# An antibody Fv against a RelE/ParE family toxin

This site asks a binder to cover hydrophobic side chains on a strand and a neighbouring helix while accommodating the charges and backbone polar groups among them. The target is a type II toxin-antitoxin system RelE/ParE family toxin from Bacteroidota. The structures and binding effects here all come from prediction, so they are presumably reasonable guesses, but none is a measurement.

Target: MADYAFLFVPIAANEYEEAFRWYEEKSVIAADGFIVAVQEAVNAVCTHPERYRNTYKNLRELTLKKYPFNLIYYIDELNKLIIIVSIYHHKRNPRRKYTKKR

Starting Fv: VH: QVQLVQSGSEVKKPGASVTVSCKASGYISRSSLIHWVRQAPGQGLEWIGWILVSRGVTNYGQKFEDRVSMTRETSISTAYMELRSLRSDDTAVYYCLTTDYLTFTQENYWGQGTLVTVSS VL: DIQMTQSPSTLSASVGDRVTITCRASQTVSIFLAWYQQKPGKAPNILIYKASTLHNGVPARFSGGGSGTEFTLTISGLQPDDFATYYCQQYNTLQWTFGQGTKVEIK

Here is the predicted structure of the unmutated complex.
Amino acid sequence: MADYAFLFVPIAANEYEEAFRWYEEKSVIAADGFIVAVQEAVNAVCTHPERYRNTYKNLRELTLKKYPFNLIYYIDELNKLIIIVSIYHHKRNPRRKYTKKR
Amino acid sequence: QVQLVQSGSEVKKPGASVTVSCKASGYISRSSLIHWVRQAPGQGLEWIGWILVSRGVTNYGQKFEDRVSMTRETSISTAYMELRSLRSDDTAVYYCLTTDYLTFTQENYWGQGTLVTVSS
Amino acid sequence: DIQMTQSPSTLSASVGDRVTITCRASQTVSIFLAWYQQKPGKAPNILIYKASTLHNGVPARFSGGGSGTEFTLTISGLQPDDFATYYCQQYNTLQWTFGQGTKVEIK
């Protein structure tokens, strides 16, 4: 059972929606699969918050199954909350994912 | 569809506390927030804070941080906002609203509002 | 704290007019800006989110623009139902800020 809850910051929610809409235009099956891949990644992180790679300061990341996207998050230990700060495509410049204002 | 029904109007004296309830009918997801916003007579909208329904985690506006408490009772799908140490300038209509950034339609459902009057 | 400033405070217009309301943020809010419409005695209704995306069911005569610190709401071909107060609201952070409102009145 997941012990942590999660919250998407606005830019992460926007990145998620944009990716979903992109797949939706190409294939409903691909779009549905993308939703499932994101849900599975969020559940994995909420279950095992510290399992995944700490790649920049307090940020950690997990690659989605079957999709070329990473989930970027940090842990609010006080509130038992996973803060999802980005869902970024592998072909984008990885440095931009860390320069977002807090 | 979500409907939010708030408790009735209140008249309070300065220094007292008020609690406004907000009952949801319909689905509230793990990612849903309940926000509280107020509007003094003839004035604009002022954000008070939010509560994450799934966990009860809160985030308050700096102006209210010392005087507000937000809670929820998941068994009856009801959120609560308590405002303490009331002053006359707390007279306003208090709204609850639900948002969920992950619905991709930017869900934004408002309660009907609760008038709180603070007078001597 | 991010401050949102609307202009004008009040705007008089006739049915059929094109009206534009401006919202300025004290620091960048990227595209995370919403517009609301409120009629007397009613809760606000969202019109636009992400600066320019119309919420479901909002008429096409409403449009939003801008990014960063400067945003606009435009109503092309004002209708009787559009006489209301309009608020911008930033949600770039998880702490919201509303503009002070713009009342659109019948001329």
């Amino acid at each position: 059972m997941a012990d942590y809850a999660f919250l998407f910051v606005p830019i992460a929610a926007n990145e998620y929606e944009e990716a979903f809409r992109w797949y939706e235009e190409k294939s409903v099956i691909a779009a549905d699969g993308f939703i499932v891949a994101v849900q599975e990644a969020v559940n994995a992180v909420c279950t095992h918050p510290e399992r995944y790679r700490n790649t920049y300061k307090n940020l950690r990341e997990l690659t989605l199954k079957k999709y070329p996207f990473n989930l970027i998050y940090y842990i609010d230990e006080l509130n038992k909350l996973i803060i999802i700060v980005s869902i970024y495509h592998h072909k984008r410049n990885p440095r931009r994912k860390y320069t977002k204002k807090r | 569809q979500v409907q939010l029904v708030q408790s009735g109007s209140e008249v309070k004296k300065p220094g007292a506390s008020v609690t406004v309830s907000c009952k949801a009918s319909g689905y509230i997801s793990r990612s849903s927030l309940i926000h509280w916003v107020r509007q003094a007579p003839g004035q604009g909208l002022e954000w008070i804070g939010w509560i994450l329904v799934s966990r009860g985690v809160t985030n308050y506006g700096q102006k209210f941080e010392d005087r507000v408490s937000m809670t929820r009772e998941t068994s009856i799908s009801t959120a609560y906002m308590e405002l303490r140490s009331l002053r006359s300038d707390d007279t306003a209509v208090y709204y609850c609203l639900t948002t969920d950034y992950l619905t991709f339609t930017q869900e934004n459902y408002w309660g009907q509002g609760t008038l709180v009057t603070v007078s001597s | 704290d991010i401050q949102m400033t609307q202009s004008p405070s009040t705007l008089s217009a006739s049915v059929g007019d094109r009206v534009t309301i401006t919202c300025r943020a004290s620091q960048t809010v990227s595209i995370f800006l919403a517009w609301y419409q409120q009629k007397p005695g009613k809760a606000p209704n969202i019109l636009i989110y992400k600066a320019s995306t119309l919420h479901n069911g909002v008429p096409a005569r409403f449009s939003g623009g801008g990014s960063g610190t400067e945003f606009t709401l435009t109503i092309s071909g004002l209708q009787p139902d559009d006489f209301a107060t309009y608020y911008c609201q930033q949600y770039n952070t998880l702490q919201w800020t509303f503009g002070q409102g713009t009342k659109v009145e019948i001329k």

Numbering is sequential along each chain. Binder residues are marked VH or VL, and unmarked residues are the target's. Each variant is built on and compared with the reference, the best design so far.

## The heavy-chain loops and CDR-L2

The first variant is VH R30N/V57W, written swap by swap as VH R30→N/VH V57→W. VH R30, in CDR-H1, rests against F6, and VH V57, in CDR-H2, against N79. Predicted binding is far weaker. No reliable pose emerges, so the lost arginine and the added bulk remain equal suspects.

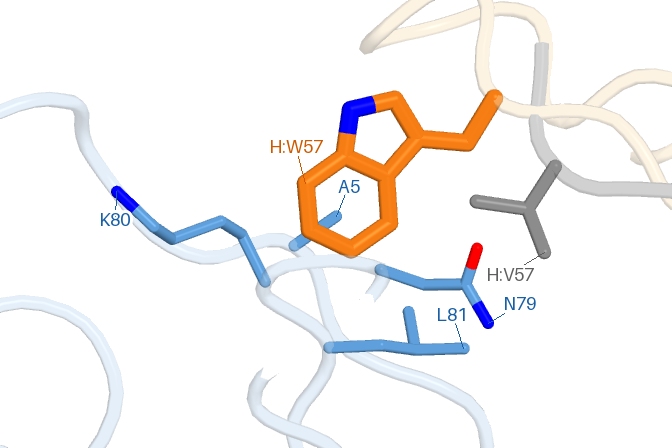
VH V57→W near A5, N79, K80 and L81, with the old side chain gray, the new one orange and target residues blue. Here and below, any dashes link polar atoms that lie close in one sampled model; the discussion ignores those that don't recur across predictions.

Next comes VH F104→W/VL K50→N. VH F104, in CDR-H3, lies on helix residues Y16, E17 and F20, and its backbone hydrogen-bonds to R21. VL K50, in CDR-L2, hydrogen-bonds to N14 and forms a salt bridge with E17. The variant is predicted to bind far worse, again without a trustworthy pose. Asparagine cannot replace the charge, and tryptophan may be too large.

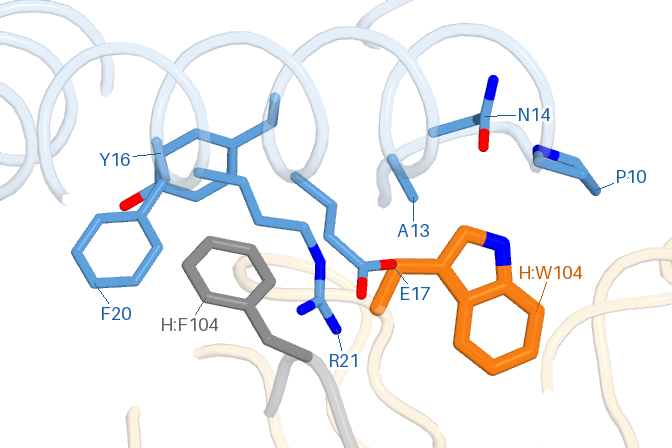
VH F104→W beside the helix, including Y16, E17, F20 and R21.

In VH R55→T/VH Y101→L, the CDR-H2 arginine being replaced hydrogen-bonds to the D3 backbone and leans on A5, while the CDR-H3 tyrosine covers P10. Predicted affinity is lower. VH T55 keeps A5 but loses the hydrogen bond, probably for lack of reach, and VH L101 touches L7 instead of P10.

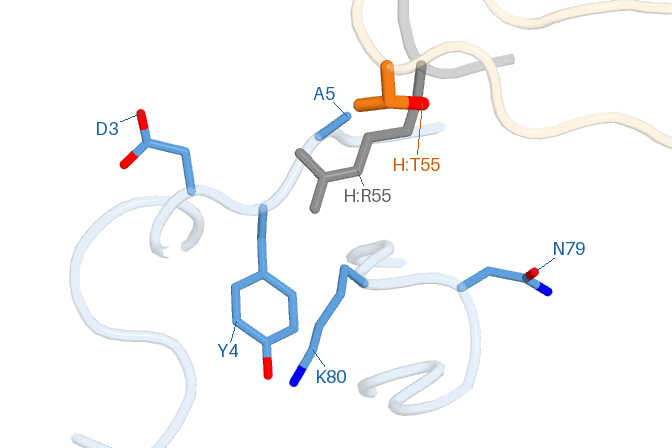
VH R55→T near D3, Y4 and A5.

## CDR-L3 and CDR-H2 along the strand

VL Y49→K/VL L94→V pairs a framework position that has no steady target contact with a CDR-L3 leucine that touches L7 and P10. This is a much poorer predicted binder. Neither new residue holds a contact. Valine seems too short, though losing the framework aromatic could also unsettle nearby loops.

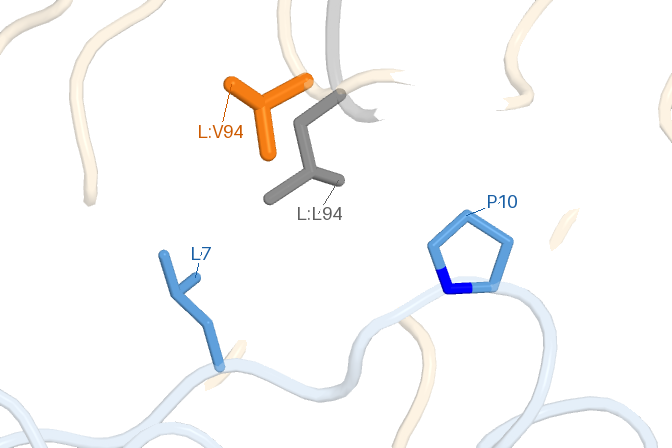
VL L94→V with L7 and P10.

VH R55→K/VL L94→Y revisits the arginine at D3 and A5 and the leucine at L7 and P10. The pair is predicted to stabilize the complex and becomes the reference. Lysine preserves the arginine's contacts. VL Y94 gives up P10 but stays on L7 and hydrogen-bonds to the F8 backbone. That bond is a plausible source of the gain, since tyrosine can cover a hydrophobic side chain while satisfying a backbone polar group.

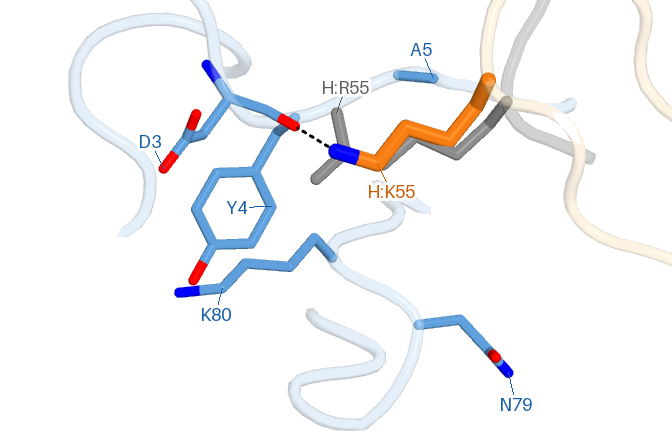
VH R55→K near D3, Y4 and A5.

VH L52→Y/VL Y94→W enlarges a CDR-H2 leucine and the new tyrosine, both of which touch L7. Predicted binding is far weaker. VH Y52 spreads over A5, F6, L7 and L81 and bonds to the F6 backbone. VL W94 touches L7 and I83 but loses the F8 bond, and a hydrogen bond from VH R30 to N43 disappears. The extra bulk may gain contacts at the expense of the overall fit.

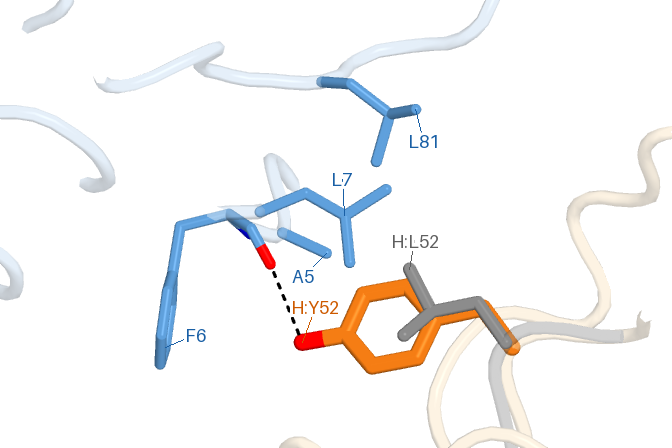
VH L52→Y against A5, F6, L7 and L81.

The next variant is VH S54→D/VH K55→R/VH Y101→P. In the reference, the serine grazes A5, the lysine engages D3 and A5, and the tyrosine only brushes F8 and A13. Predicted affinity is higher, and all three swaps carry forward. VH R55 bonds to the backbones of A2 and D3, while VH D54 and VH P101 remain marginal contacts. Arginine's additional donors may help, as may a proline stiffening CDR-H3, but the effects cannot be separated.

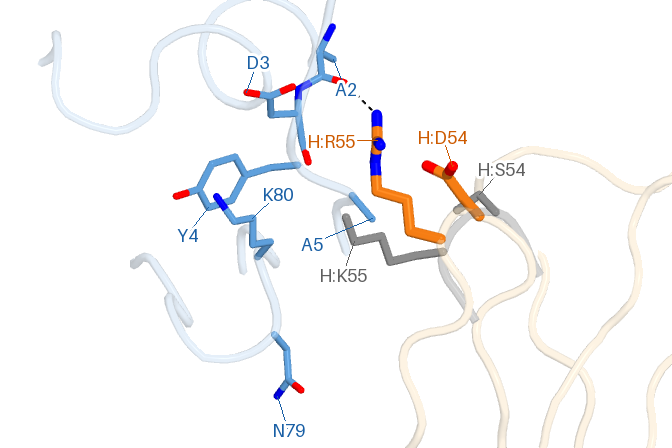
VH K55→R and VH S54→D near A2, D3, Y4 and A5.

VH R55→Q/VL Y94→P replaces that arginine along with the tyrosine, which now touches L7 and V9 and bonds to the V9 backbone. The variant is predicted to bind worse. VH Q55 finds backbone bonds to A2, Y4 and A5, whereas VL P94 has no lasting contact. Losing the tyrosine is the more visible cost, though the missing positive charge may matter too.

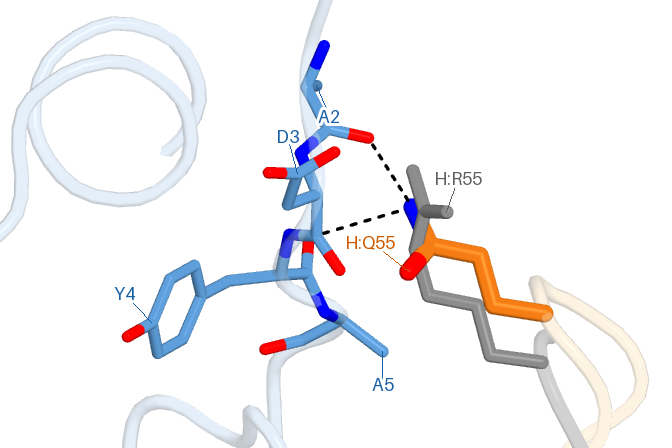
VH R55→Q beside A2, D3, Y4 and A5.

## The helix face and the CDR-L3 rim

In VH L102→F/VH F104→Y/VL F32→R, three hydrophobic contacts change. VH L102 sits among F6, F8 and Y16, VH F104 on Y16, E17 and F20, and VL F32, in CDR-L1, on P10, I11 and N14. The swaps are predicted to destabilize the complex severely. VH F102 keeps its neighbours, but VH Y104 retains only F20 and VL R32 loses P10. VL K50 also loses its N14 bond, and VL Y94 shifts from L7 to P10. Added polarity may disturb the fit along the helix.

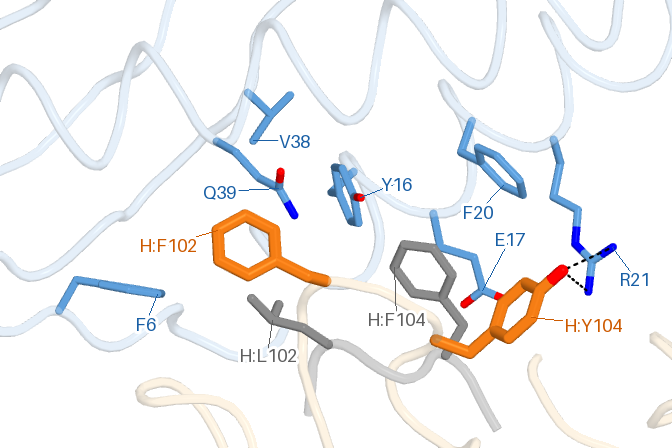
VH L102→F and VH F104→Y near F6, Y16, E17 and F20.

VL N92→E/VL T93→Q alters CDR-L3 residues that just skim P10 and R102, respectively. Predicted binding is essentially unchanged, and the reference stays. VL E92 still skims P10 and VL Q93 makes no steady contact, suggesting a rim that tolerates these polar side chains.

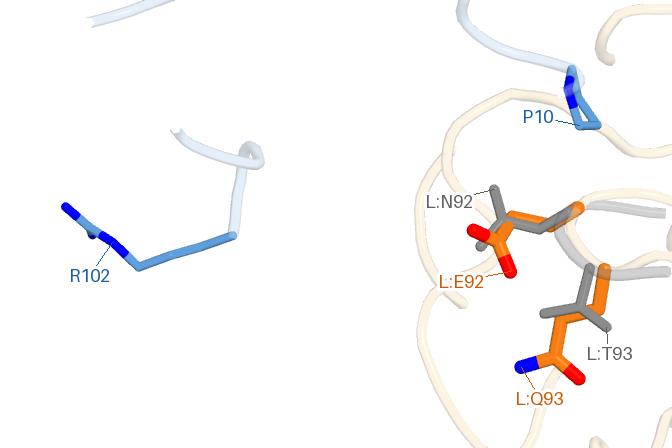
VL N92→E and VL T93→Q with P10 and R102.

VH F104→L/VL T93→L changes the ring on Y16, E17 and F20 and the threonine near R102. The result is a much poorer predicted binder. VH L104 touches the same residues and makes a backbone bond to R21, while VL L93 has no steady partner. Leucine may cover this aromatic surface less well than a flat ring does.

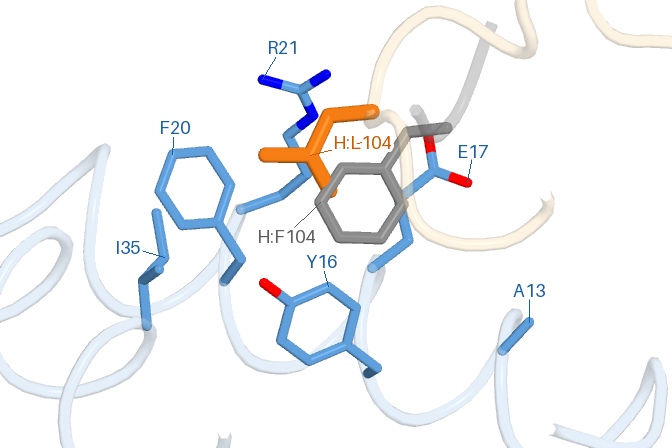
VH F104→L near Y16, E17, F20 and R21.

VH F104→L/VL T93→R starts from the same ring and threonine. Predicted affinity is far lower. The leucine again keeps its helix neighbours, and VL R93 puts a positive charge near R102. Repulsion may contribute, but the swap shared with the previous variant points toward the missing phenylalanine.

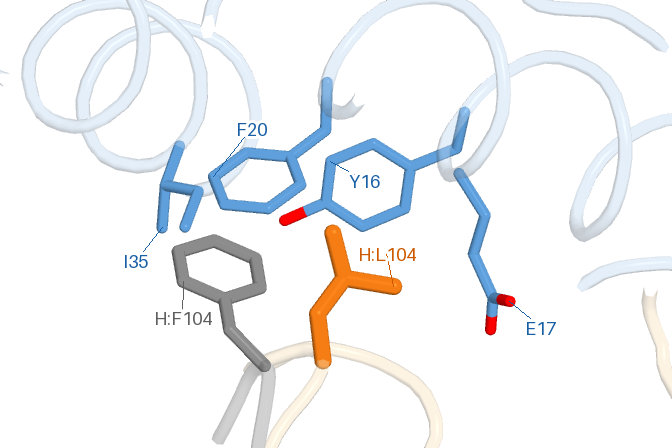
VH F104→L near Y16, E17 and F20, with the old binder laid onto the new pose.

With VH D54→W/VH F104→I, the aspartate grazing A5 and the ring on the helix are replaced. This variant is predicted to bind much worse. VH W54 reaches D3, and VH I104 retains Y16, E17 and F20. VH L52 gains A5 and VH P101 gains F8, but VH R30 leaves F6. A preference for phenylalanine at VH 104 would fit, although the tryptophan may also shift the binder.

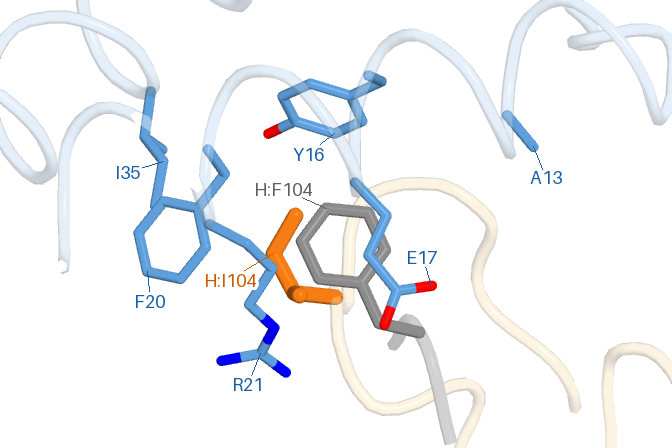
VH F104→I near Y16, E17 and F20.

## In and around CDR-H3

VH T103→S/VL T53→N changes threonines in CDR-H3 and CDR-L2, neither in steady contact with the target. Predicted binding is stronger, making this the reference. The new residues make no steady contact either, so contacts do not explain the gain. An indirect effect on the neighbouring loops is possible.

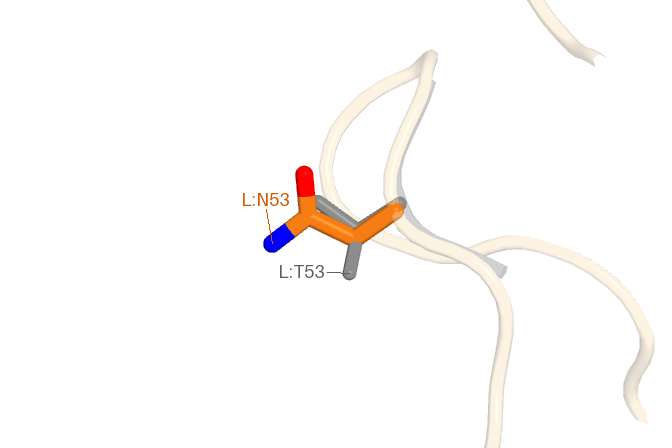
VL T53→N, with no target residue close enough to be drawn.

Next is VH L33→F/VH P101→L/VH L102→F. VH L33, in CDR-H1, touches L7, the proline brushes L7 and A13, and VH L102 now nestles among F6, F8, A13 and Y16. The swaps are predicted to destabilize the complex greatly. VH F33 keeps L7 and VH L101 stays marginal, but VH F102 loses A13. VH R30 loses its N43 bond and VH R55 its contact with Y4, perhaps because the larger residues displace the loops.

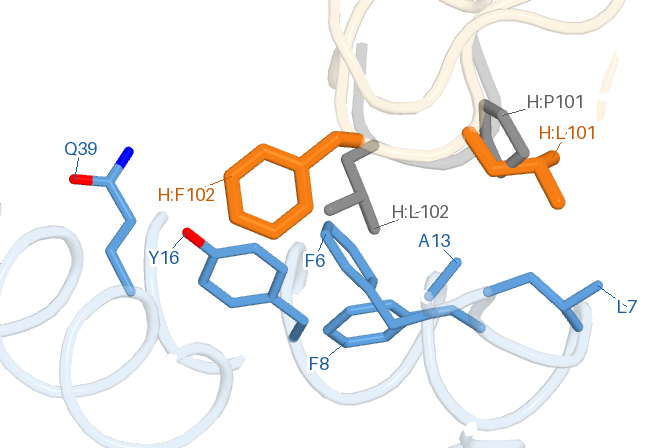
VH L102→F and VH P101→L near F6, L7, F8, A13 and Y16.

VH L102→V/VL K50→N shortens that same leucine and removes the lysine engaging N14 and E17. Predicted affinity drops sharply. The valine misses A13, and the asparagine merely grazes N14, with no salt bridge. Although VH V57 gains L81, VH R30 loses F6 and N43, and VH R55 loses Y4. Both an underfilled pocket and the lost charge are plausible causes.

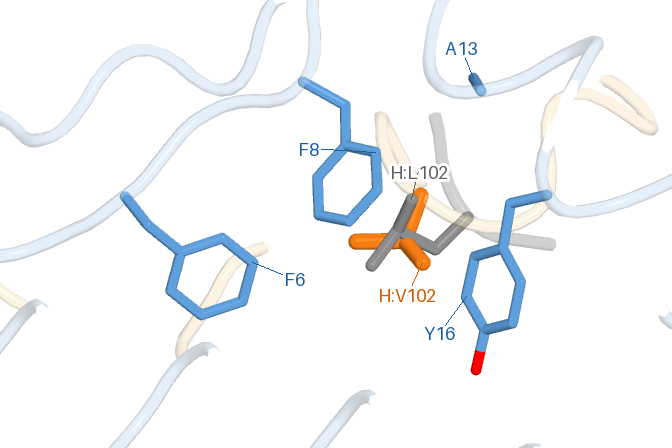
VH L102→V among F6, F8, A13 and Y16.

VH L102→F/VL Y94→L replaces the pocket leucine and the tyrosine that touches L7 and bonds to the F8 backbone. It is a poorer predicted binder. VH F102 trades A13 for V38, and VL L94 keeps L7 without the bond. New contacts appear, including a hydrogen bond from VH Q106 to E17, but VH R30 loses F6 and N43. The altered pocket fit and missing hydroxyl may outweigh the additions.

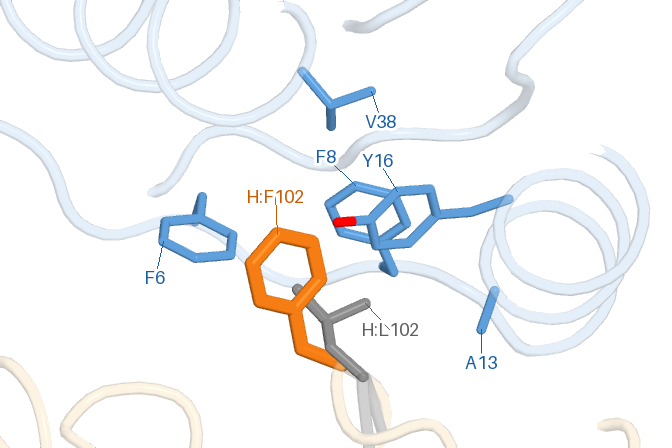
VH L102→F among F6, F8, A13, Y16 and V38.

## What this target wants

The best design carries VH S54→D/VH Y101→P/VH T103→S/VL T53→N/VL L94→Y. It has a confidently modelled interface and is predicted to bind far better than the start.

Final Fv: VH: QVQLVQSGSEVKKPGASVTVSCKASGYISRSSLIHWVRQAPGQGLEWIGWILVDRGVTNYGQKFEDRVSMTRETSISTAYMELRSLRSDDTAVYYCLTTDPLSFTQENYWGQGTLVTVSS VL: DIQMTQSPSTLSASVGDRVTITCRASQTVSIFLAWYQQKPGKAPNILIYKASNLHNGVPARFSGGGSGTEFTLTISGLQPDDFATYYCQQYNTYQWTFGQGTKVEIK

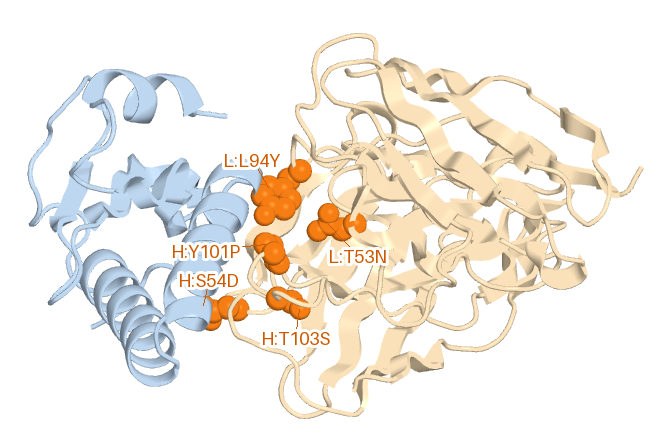
The final complex, with the target pale blue, the binder pale orange and side chains that differ from the start as orange spheres.

Since every variant combines swaps, the preferences at single positions are inferences. On the helix, the predictions favor phenylalanine at VH 104 against Y16, E17 and F20, and a positive VL K50 reaching N14 and E17, with VL F32 covering P10 and I11. Between helix and strand, they favor a leucine at VH 102, which touches A13 as well as F6, F8 and Y16.

Along the strand, they favor tyrosine at VL 94, covering L7 and bonding to the backbone, and a long, positive donor at VH 55 for the backbone around D3. VH R30 and VH S31 cover F6, while VH L33 and VH W50 cover L7. The rim at VL 92 and 93 appears to tolerate glutamate and glutamine.

The predictions argue against resizing VH L102, replacing VH F104, neutralizing VL K50, or adding large aromatics at VH 33, 52, 54 or 57. Extra contacts alone are a poor guide here, because several variants gain them and are still predicted to bind worse.